Reshaping a minibinder against a Porphyromonas RelE/ParE family toxin

Our target is a RelE/ParE family toxin from a type II toxin-antitoxin system of Porphyromonas, possibly a single domain of it: MRIVFEDPRLEKLLANKAKAYRKYGHKAINTLYARLSDIESVASVSELAMLPGDFHQLKHNMSGLWACSLTGALRLIMRVEDDMTAIIEITDYHKRK

We start from this 63-residue minibinder: MKKLTEAKAKRIIEIATKQAIRSLERLAEIHEDNGEVTEEDIRDAAKDIVEGLVKTYEVIASE

In silico complex, binder last:
């Protein structure tokens, strides 16, 4: 599936690997790159559910929001459409809004 | 225990094989980026391969 970034700040950060590693650490960033590579490799939403990393649809949102695990409490939030996945944010689910 | 159909078994094997190859190829990318591959990197790749197989089975078996 094609990947786009909703947040240009996140896109810019991830394009600079040295900076990304400094901000989140090697384990989180290596995992994030693995998740992005896996997302690009699948052809459909049903294949997302087969990926490692606890890929799942968020139950309270009908607009195609999904989450997957990075490391510890960090999650990658994305919007999934027919042929595209929009990366929304990295969030720590221990933080309440 | 119920048997998988031949078609489902083939799909599971094909999908899980492709996932495993990608997980191993990421080790080469880690080496290129970091100059090394650690024990933790190996263990994380192994974990992803096992999780991918199980998740693929669960989804296809539930169809």
């Amino acid at each position: 599936m094609r990947i786009v970034f909703e947040d240009p700040r996140l896109e810019k950060l991830l394009a600079n690997k040295a900076k990304a590693y400094r901000k989140y650490g090697h384990k989180a960033i290596n995992t994030l790159y693995a998740r992005l590579s896996d997302i690009e490799s699948v052809a459909s939403v049903s294949e997302l559910a087969m990926l490692p990393g606890d890929f799942h649809q968020l139950k309270h949102n009908m607009s195609g929001l999904w989450a997957c695990s990075l490391t510890g409490a960090l999650r990658l939030i994305m919007r999934v459409e027919d042929d595209m996945t929009a990366i929304i944010e990295i969030t720590d689910y221990h933080k309440r809004k | 225990m119920k048997k998988l159909t031949e078609a489902k078994a083939k799909r599971i094997i094909e999908i899980a094989t492709k996932q495993a190859i990608r997980s191993l190829e990421r080790l080469a990318e880690i080496h290129e980026d970091n100059g090394e591959v650690t024990e933790e990197d190996i263990r994380d790749a192994a974990k992803d391969i096992v999780e991918g197989l199980v998740k693929t089975y669960e989804v296809i078996a539930s169809e």

The site runs along a helical face of the target, carrying Lys27, Arg35 and Asp38, to a nonpolar patch around its Met50 and Pro52. The binder lays two helices across this surface. Nobody has measured binding here; every structure and outcome is a computational prediction. Each variant swaps binder residues in the best design so far, which we'll call the working design.

We begin in the first helix with Arg26→His. The prediction places it below the working design. Arginine rests against target Ala34 and forms a salt bridge with target Asp38. Histidine keeps the first contact and hydrogen-bonds to the backbone of target Asn30, but this shorter, mostly neutral side chain gives up the bridge. That may be the cost, although binder Glu51 and Val59 also lose contacts.

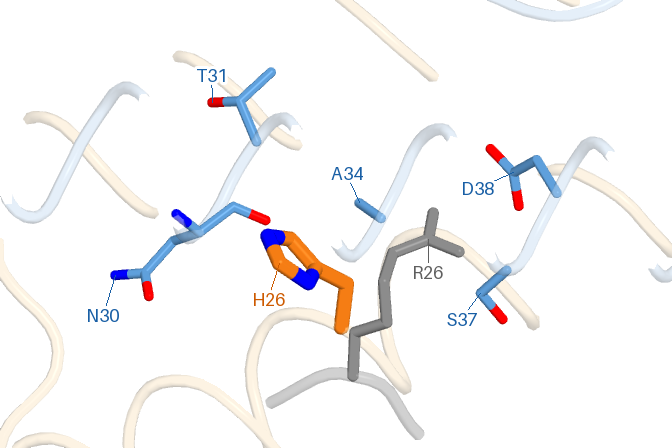
Arg26→His, with the old side chain gray, the new one orange, and target Asn30, Thr31, Ala34, Ser37 and Asp38 blue. In every panel, a dashed line is a polar contact in that particular model; the text goes by what most predictions agree on, which may be fewer bonds.

With Glu51→Met, in the second helix, the binder is predicted to hold the target far less tightly. Glutamate lies against target Pro52 and hydrogen-bonds to the backbone of target Gly53. Methionine is a poor substitute for that polar group, a possible explanation, but the variant cannot be placed reliably on the target.

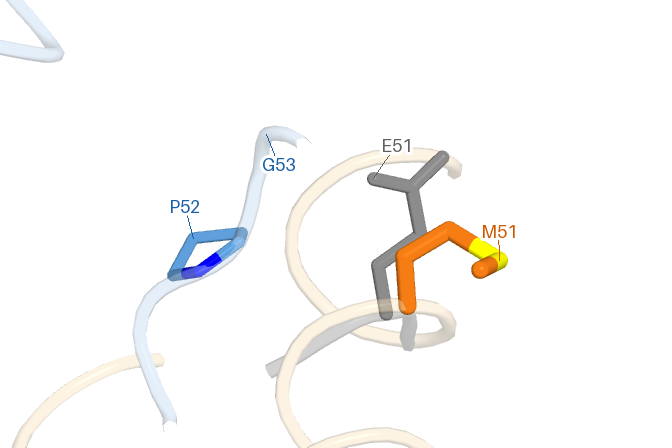
Glu51→Met beside target Pro52 and Gly53.

Now take Asn34→Gln with Leu53→Ala. Our calculations indicate that the pair is roughly neutral toward complex formation. Either amide only grazes target His26 and Asn30, and binder position 53 has no lasting contact before or after. Binder Ile30 slips off target Asn30, and we keep neither swap.

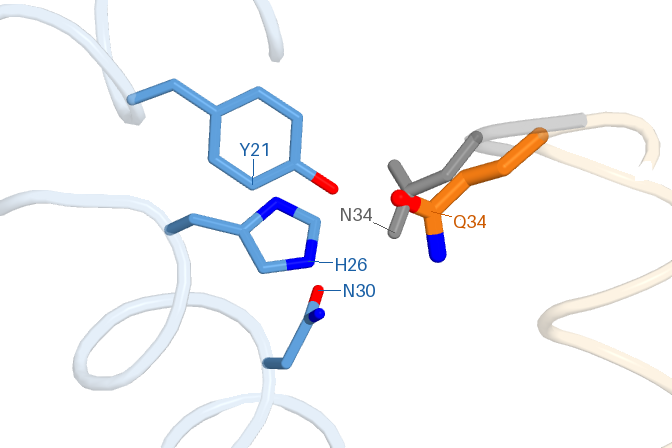
Asn34→Gln beside target Tyr21, His26 and Asn30.

Against the working design, Arg26→Ala, Glu40→Trp and Val59→Ile together lower predicted affinity sharply. The original residues supply salt bridges to target Asp38 and Lys27, plus packing against target Ala49 and Met50. Removing two charge pairs could well be costly, but no dependable complex emerges, and we cannot single out one swap.

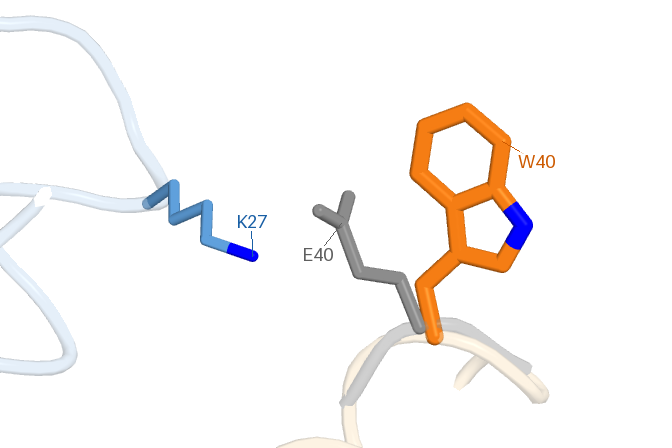
Glu40→Trp near target Lys27, with the variant overlaid on the earlier design's pose.

With Gly52→Ile, computed binding comes out much weaker. This second-helix glycine just brushes target Met50 and Pro52. The variant's placement is uncertain, but I would infer that having no side chain here lets the helix lie close, and that a branched one gets in the way.

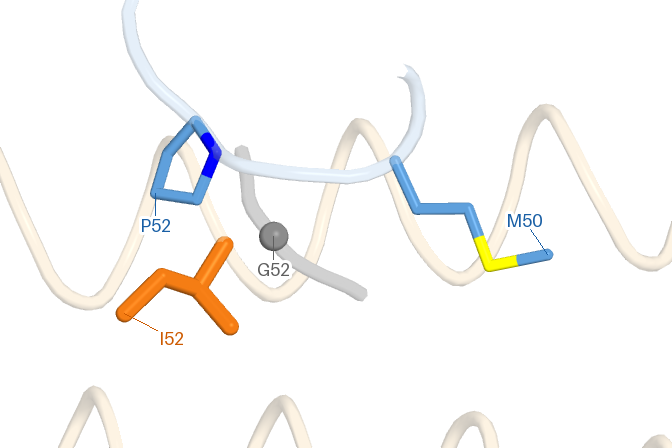
Gly52→Ile beside target Met50 and Pro52.

The variant combining Arg22→Tyr, Glu40→Leu and Gly52→Asn is expected to bind far less tightly. Binder Arg22 pairs with target Asp38 and hydrogen-bonds to target Ser41, while binder Glu40 pairs with target Lys27. Both charges disappear as the glycine acquires a side chain. Without a trustworthy structure, any of the three could be responsible.

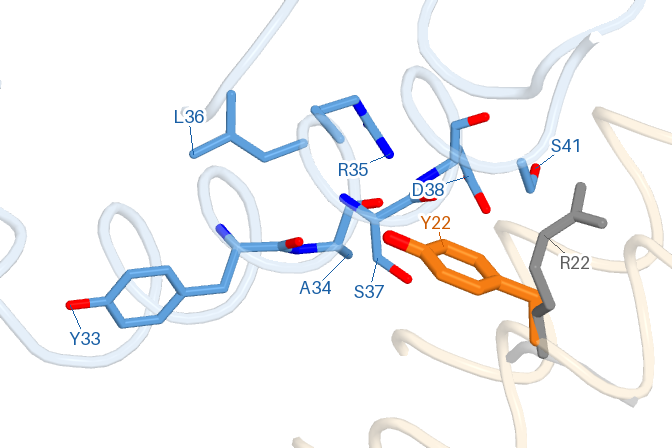
Arg22→Tyr overlaid on the earlier pose, with target Tyr33, Ala34, Arg35, Leu36, Ser37, Asp38 and Ser41.

Next come Gln19→Ser and Asp33→Glu, which the calculation ranks below the working design. Glutamine hydrogen-bonds to the backbone of target Met50, whereas the shorter serine merely skims target Pro52. Glutamate preserves the salt bridge to target Lys17 but loses aspartate's packing there, and binder Ile30 leaves target Asn30. Side-chain length may matter at either position.

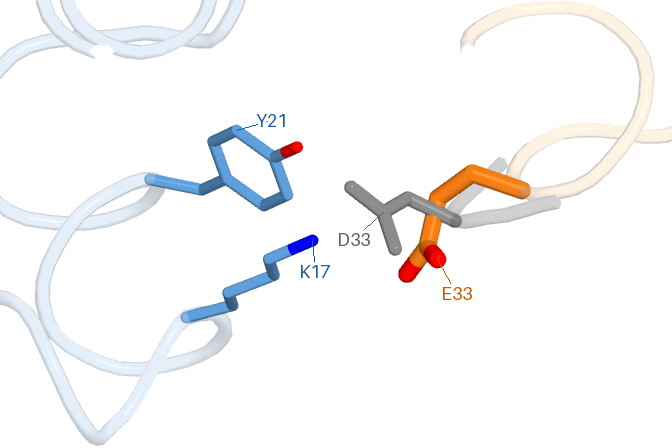
Asp33→Glu beside target Lys17 and Tyr21.

With Thr56→Tyr, the modelled binder appears to bind much less tightly. Threonine sits against target Met50. A large aromatic ring may not fit in that space, though we have no credible arrangement of the complex in which to check.

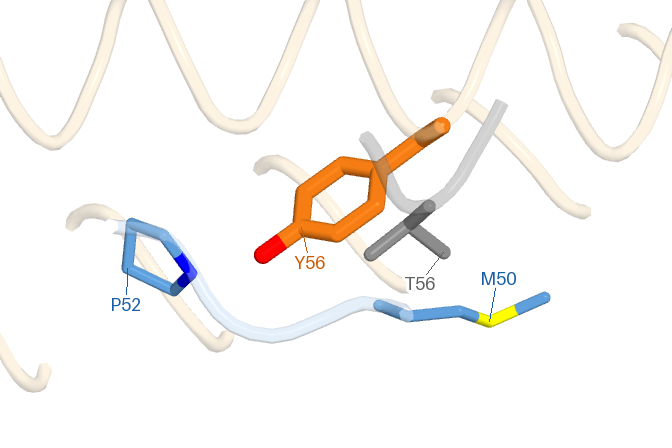
Thr56→Tyr beside target Met50 and Pro52.

For Glu51→Val with Lys55→Phe, our calculations indicate that complex formation is strongly disfavored. Valine cannot make glutamate's hydrogen bond to target Gly53, and phenylalanine puts a rigid ring where a flexible lysine lies along target Met50. Either might hurt; the new contacts are too uncertain to read.

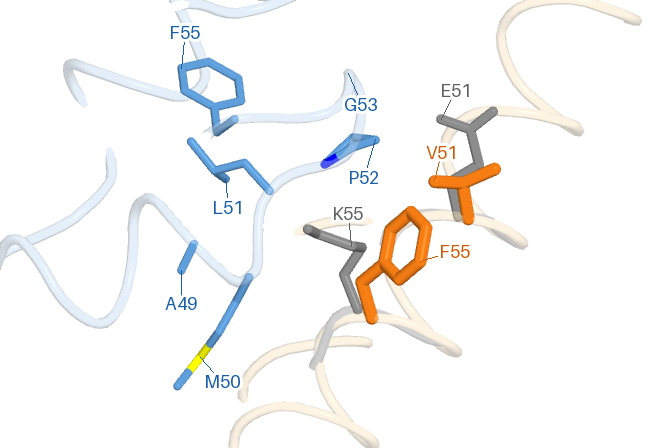
Lys55→Phe and Glu51→Val overlaid on the earlier pose, with target Ala49, Met50, Leu51, Pro52, Gly53 and Phe55.

Relative to the working design, Gln19→Glu with Ile60→Ala greatly lowers expected affinity. Both original residues touch target Met50. Glutamate lacks the amide that can donate a hydrogen bond to a backbone, and alanine offers less packing surface than isoleucine. These are plausible reasons only, since the variant finds no convincing position.

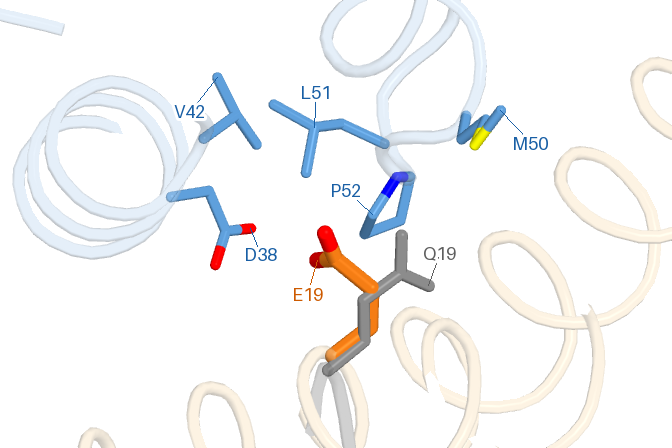
Gln19→Glu overlaid on the earlier pose, with target Asp38, Val42, Met50, Leu51 and Pro52.

With Arg22→Tyr by itself, predicted binding comes out far weaker, again without a reliable complex. So this member of the earlier trio is damaging enough alone. Tyrosine cannot replace the salt bridge to target Asp38, which suggests that a long, positive side chain matters here.

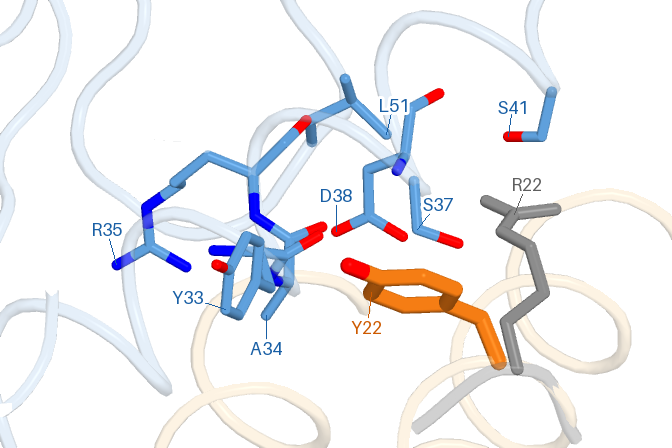
Arg22→Tyr overlaid on the earlier pose, with target Tyr33, Ala34, Arg35, Ser37, Asp38, Ser41 and Leu51.

Taken alone, Ser23→Arg may well bind more tightly, according to the prediction. Serine, in the first helix, makes no consistent contact, while arginine reaches target Asp38 to form a salt bridge. It also comes near the like charge of target Arg35, and binder Arg26 loses its own bridge to that aspartate. The exchange seems favorable on balance, and Arg23 joins the working design.

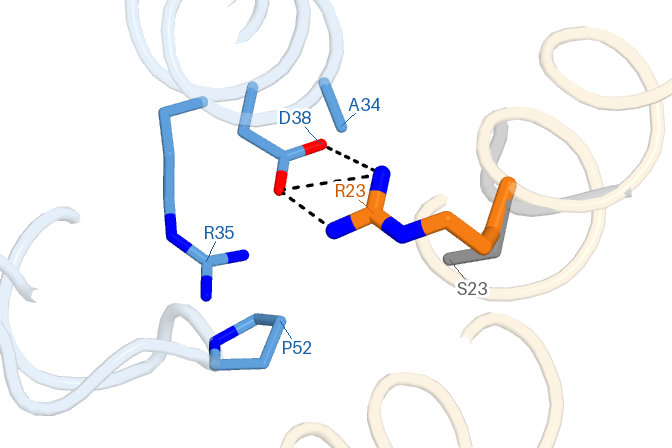
Ser23→Arg beside target Ala34, Arg35, Asp38 and Pro52.

Modelling Lys3→Glu, Glu25→Arg and Asn34→Gln together places the variant above the working design. Binder positions 3, in a loop, and 25, in the first helix, have no regular target contact either way. Gln34 now hydrogen-bonds to target His26 and Asn30 and leans on the histidine, where asparagine hardly reached. Extra length may help, but this swap made no such bonds in its earlier setting, so the credit stays with the group. All three carry forward.

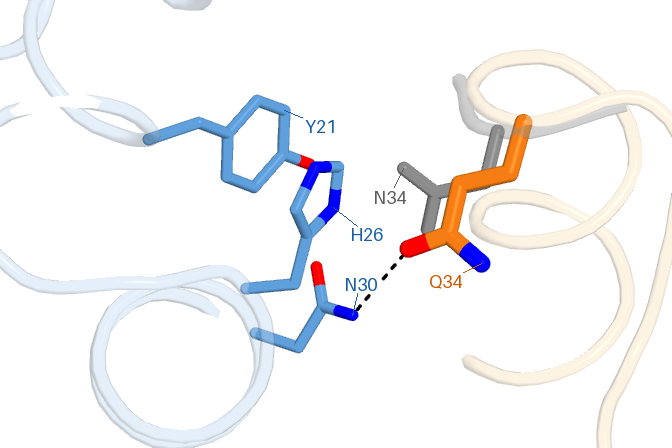
Asn34→Gln with target Tyr21, His26 and Asn30.

With Ile12→Val, the binder is predicted to bind about as tightly. Neither side chain at this first-helix position engages the target. Binder Ile60 loses its contact with target Met50 at no evident cost, and the working design keeps Ile12.

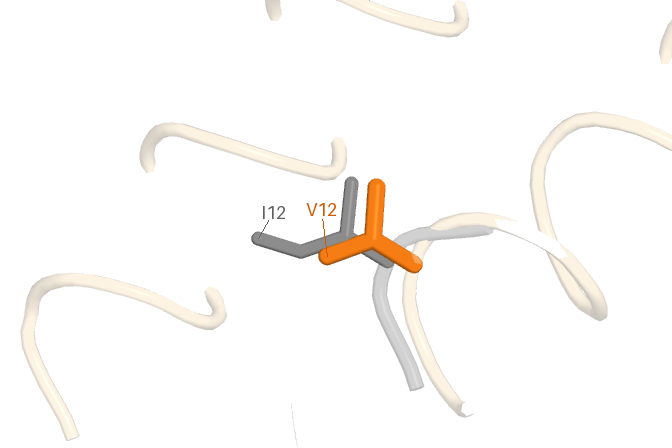
Ile12→Val, with no target residue near enough to draw.

Our calculations indicate that Ala28→Pro with Leu53→Ala favors complex formation, and both are kept. Neither position holds a target contact before or after. Elsewhere, binder Arg22 gains packing against target Ser37, and binder Asp33 against target Tyr21. Binder Arg23 moves away from target Arg35 but loses its salt bridge, and binder Arg26 leaves target Ala34. Proline usually strains a helix, so the binder may have shifted, but these mixed changes don't clearly explain the gain.

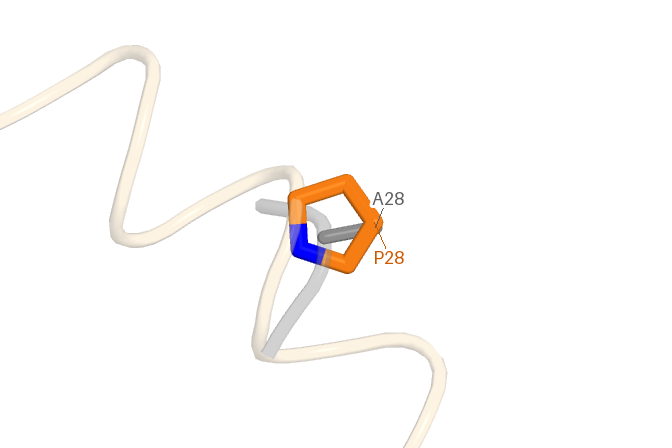
Ala28→Pro, with no target residue near enough to draw.

From that baseline, Gly52→Trp with Lys55→Gln lowers computed affinity steeply. Tryptophan presses against target Asp38, Leu51 and Pro52, while glutamine retains little of lysine's contact with target Met50. That methionine also loses its packing with binder Ile15 and its backbone hydrogen bond with binder Gln19. The ring may wedge the surfaces apart, consistent with the other glycine replacements, though the two swaps aren't separated here.

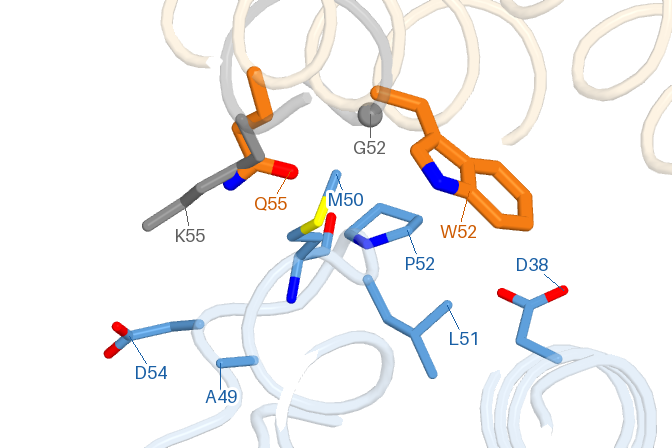
Lys55→Gln and Gly52→Trp beside target Asp38, Ala49, Met50, Leu51, Pro52 and Asp54.

The best design therefore carries Lys3→Glu, Ser23→Arg, Glu25→Arg, Ala28→Pro, Asn34→Gln and Leu53→Ala. It is predicted to bind far better than the start, with a confidently modelled interface. Here is its sequence: MKELTEAKAKRIIEIATKQAIRRLRRLPEIHEDQGEVTEEDIRDAAKDIVEGAVKTYEVIASE

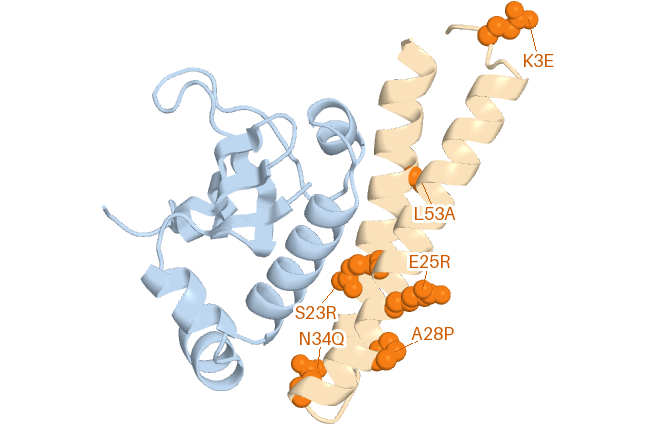
The whole final complex, with the target pale blue, the binder pale orange, and side chains that differ from the start as orange spheres.

So what does this target want? Along its helical face, the predictions favor complementary charges: binder Arg22 for target Asp38, and acidic binder residues at 33 for target Lys17, at 40 and 44 for target Lys27, and at 48 for target Arg35, although 44 and 48 were never varied. They also favor arginines at binder positions 23 and 26, which end up packing against target Ala34 and Tyr33. Binder Gln34 adds hydrogen bonds, but like Pro28 and Ala53, it is supported only in combination.

Around target Met50 and Pro52, the predictions favor a close fit: packing from binder Ile15, Lys55 and Val59, an amide at 19 to reach the target backbone, glutamate at 51, a compact residue at 56 and glycine at 52. They advise against adding bulk at binder positions 52 and 56, and against trading Arg22, Arg26 or Glu51 for the uncharged side chains tried here.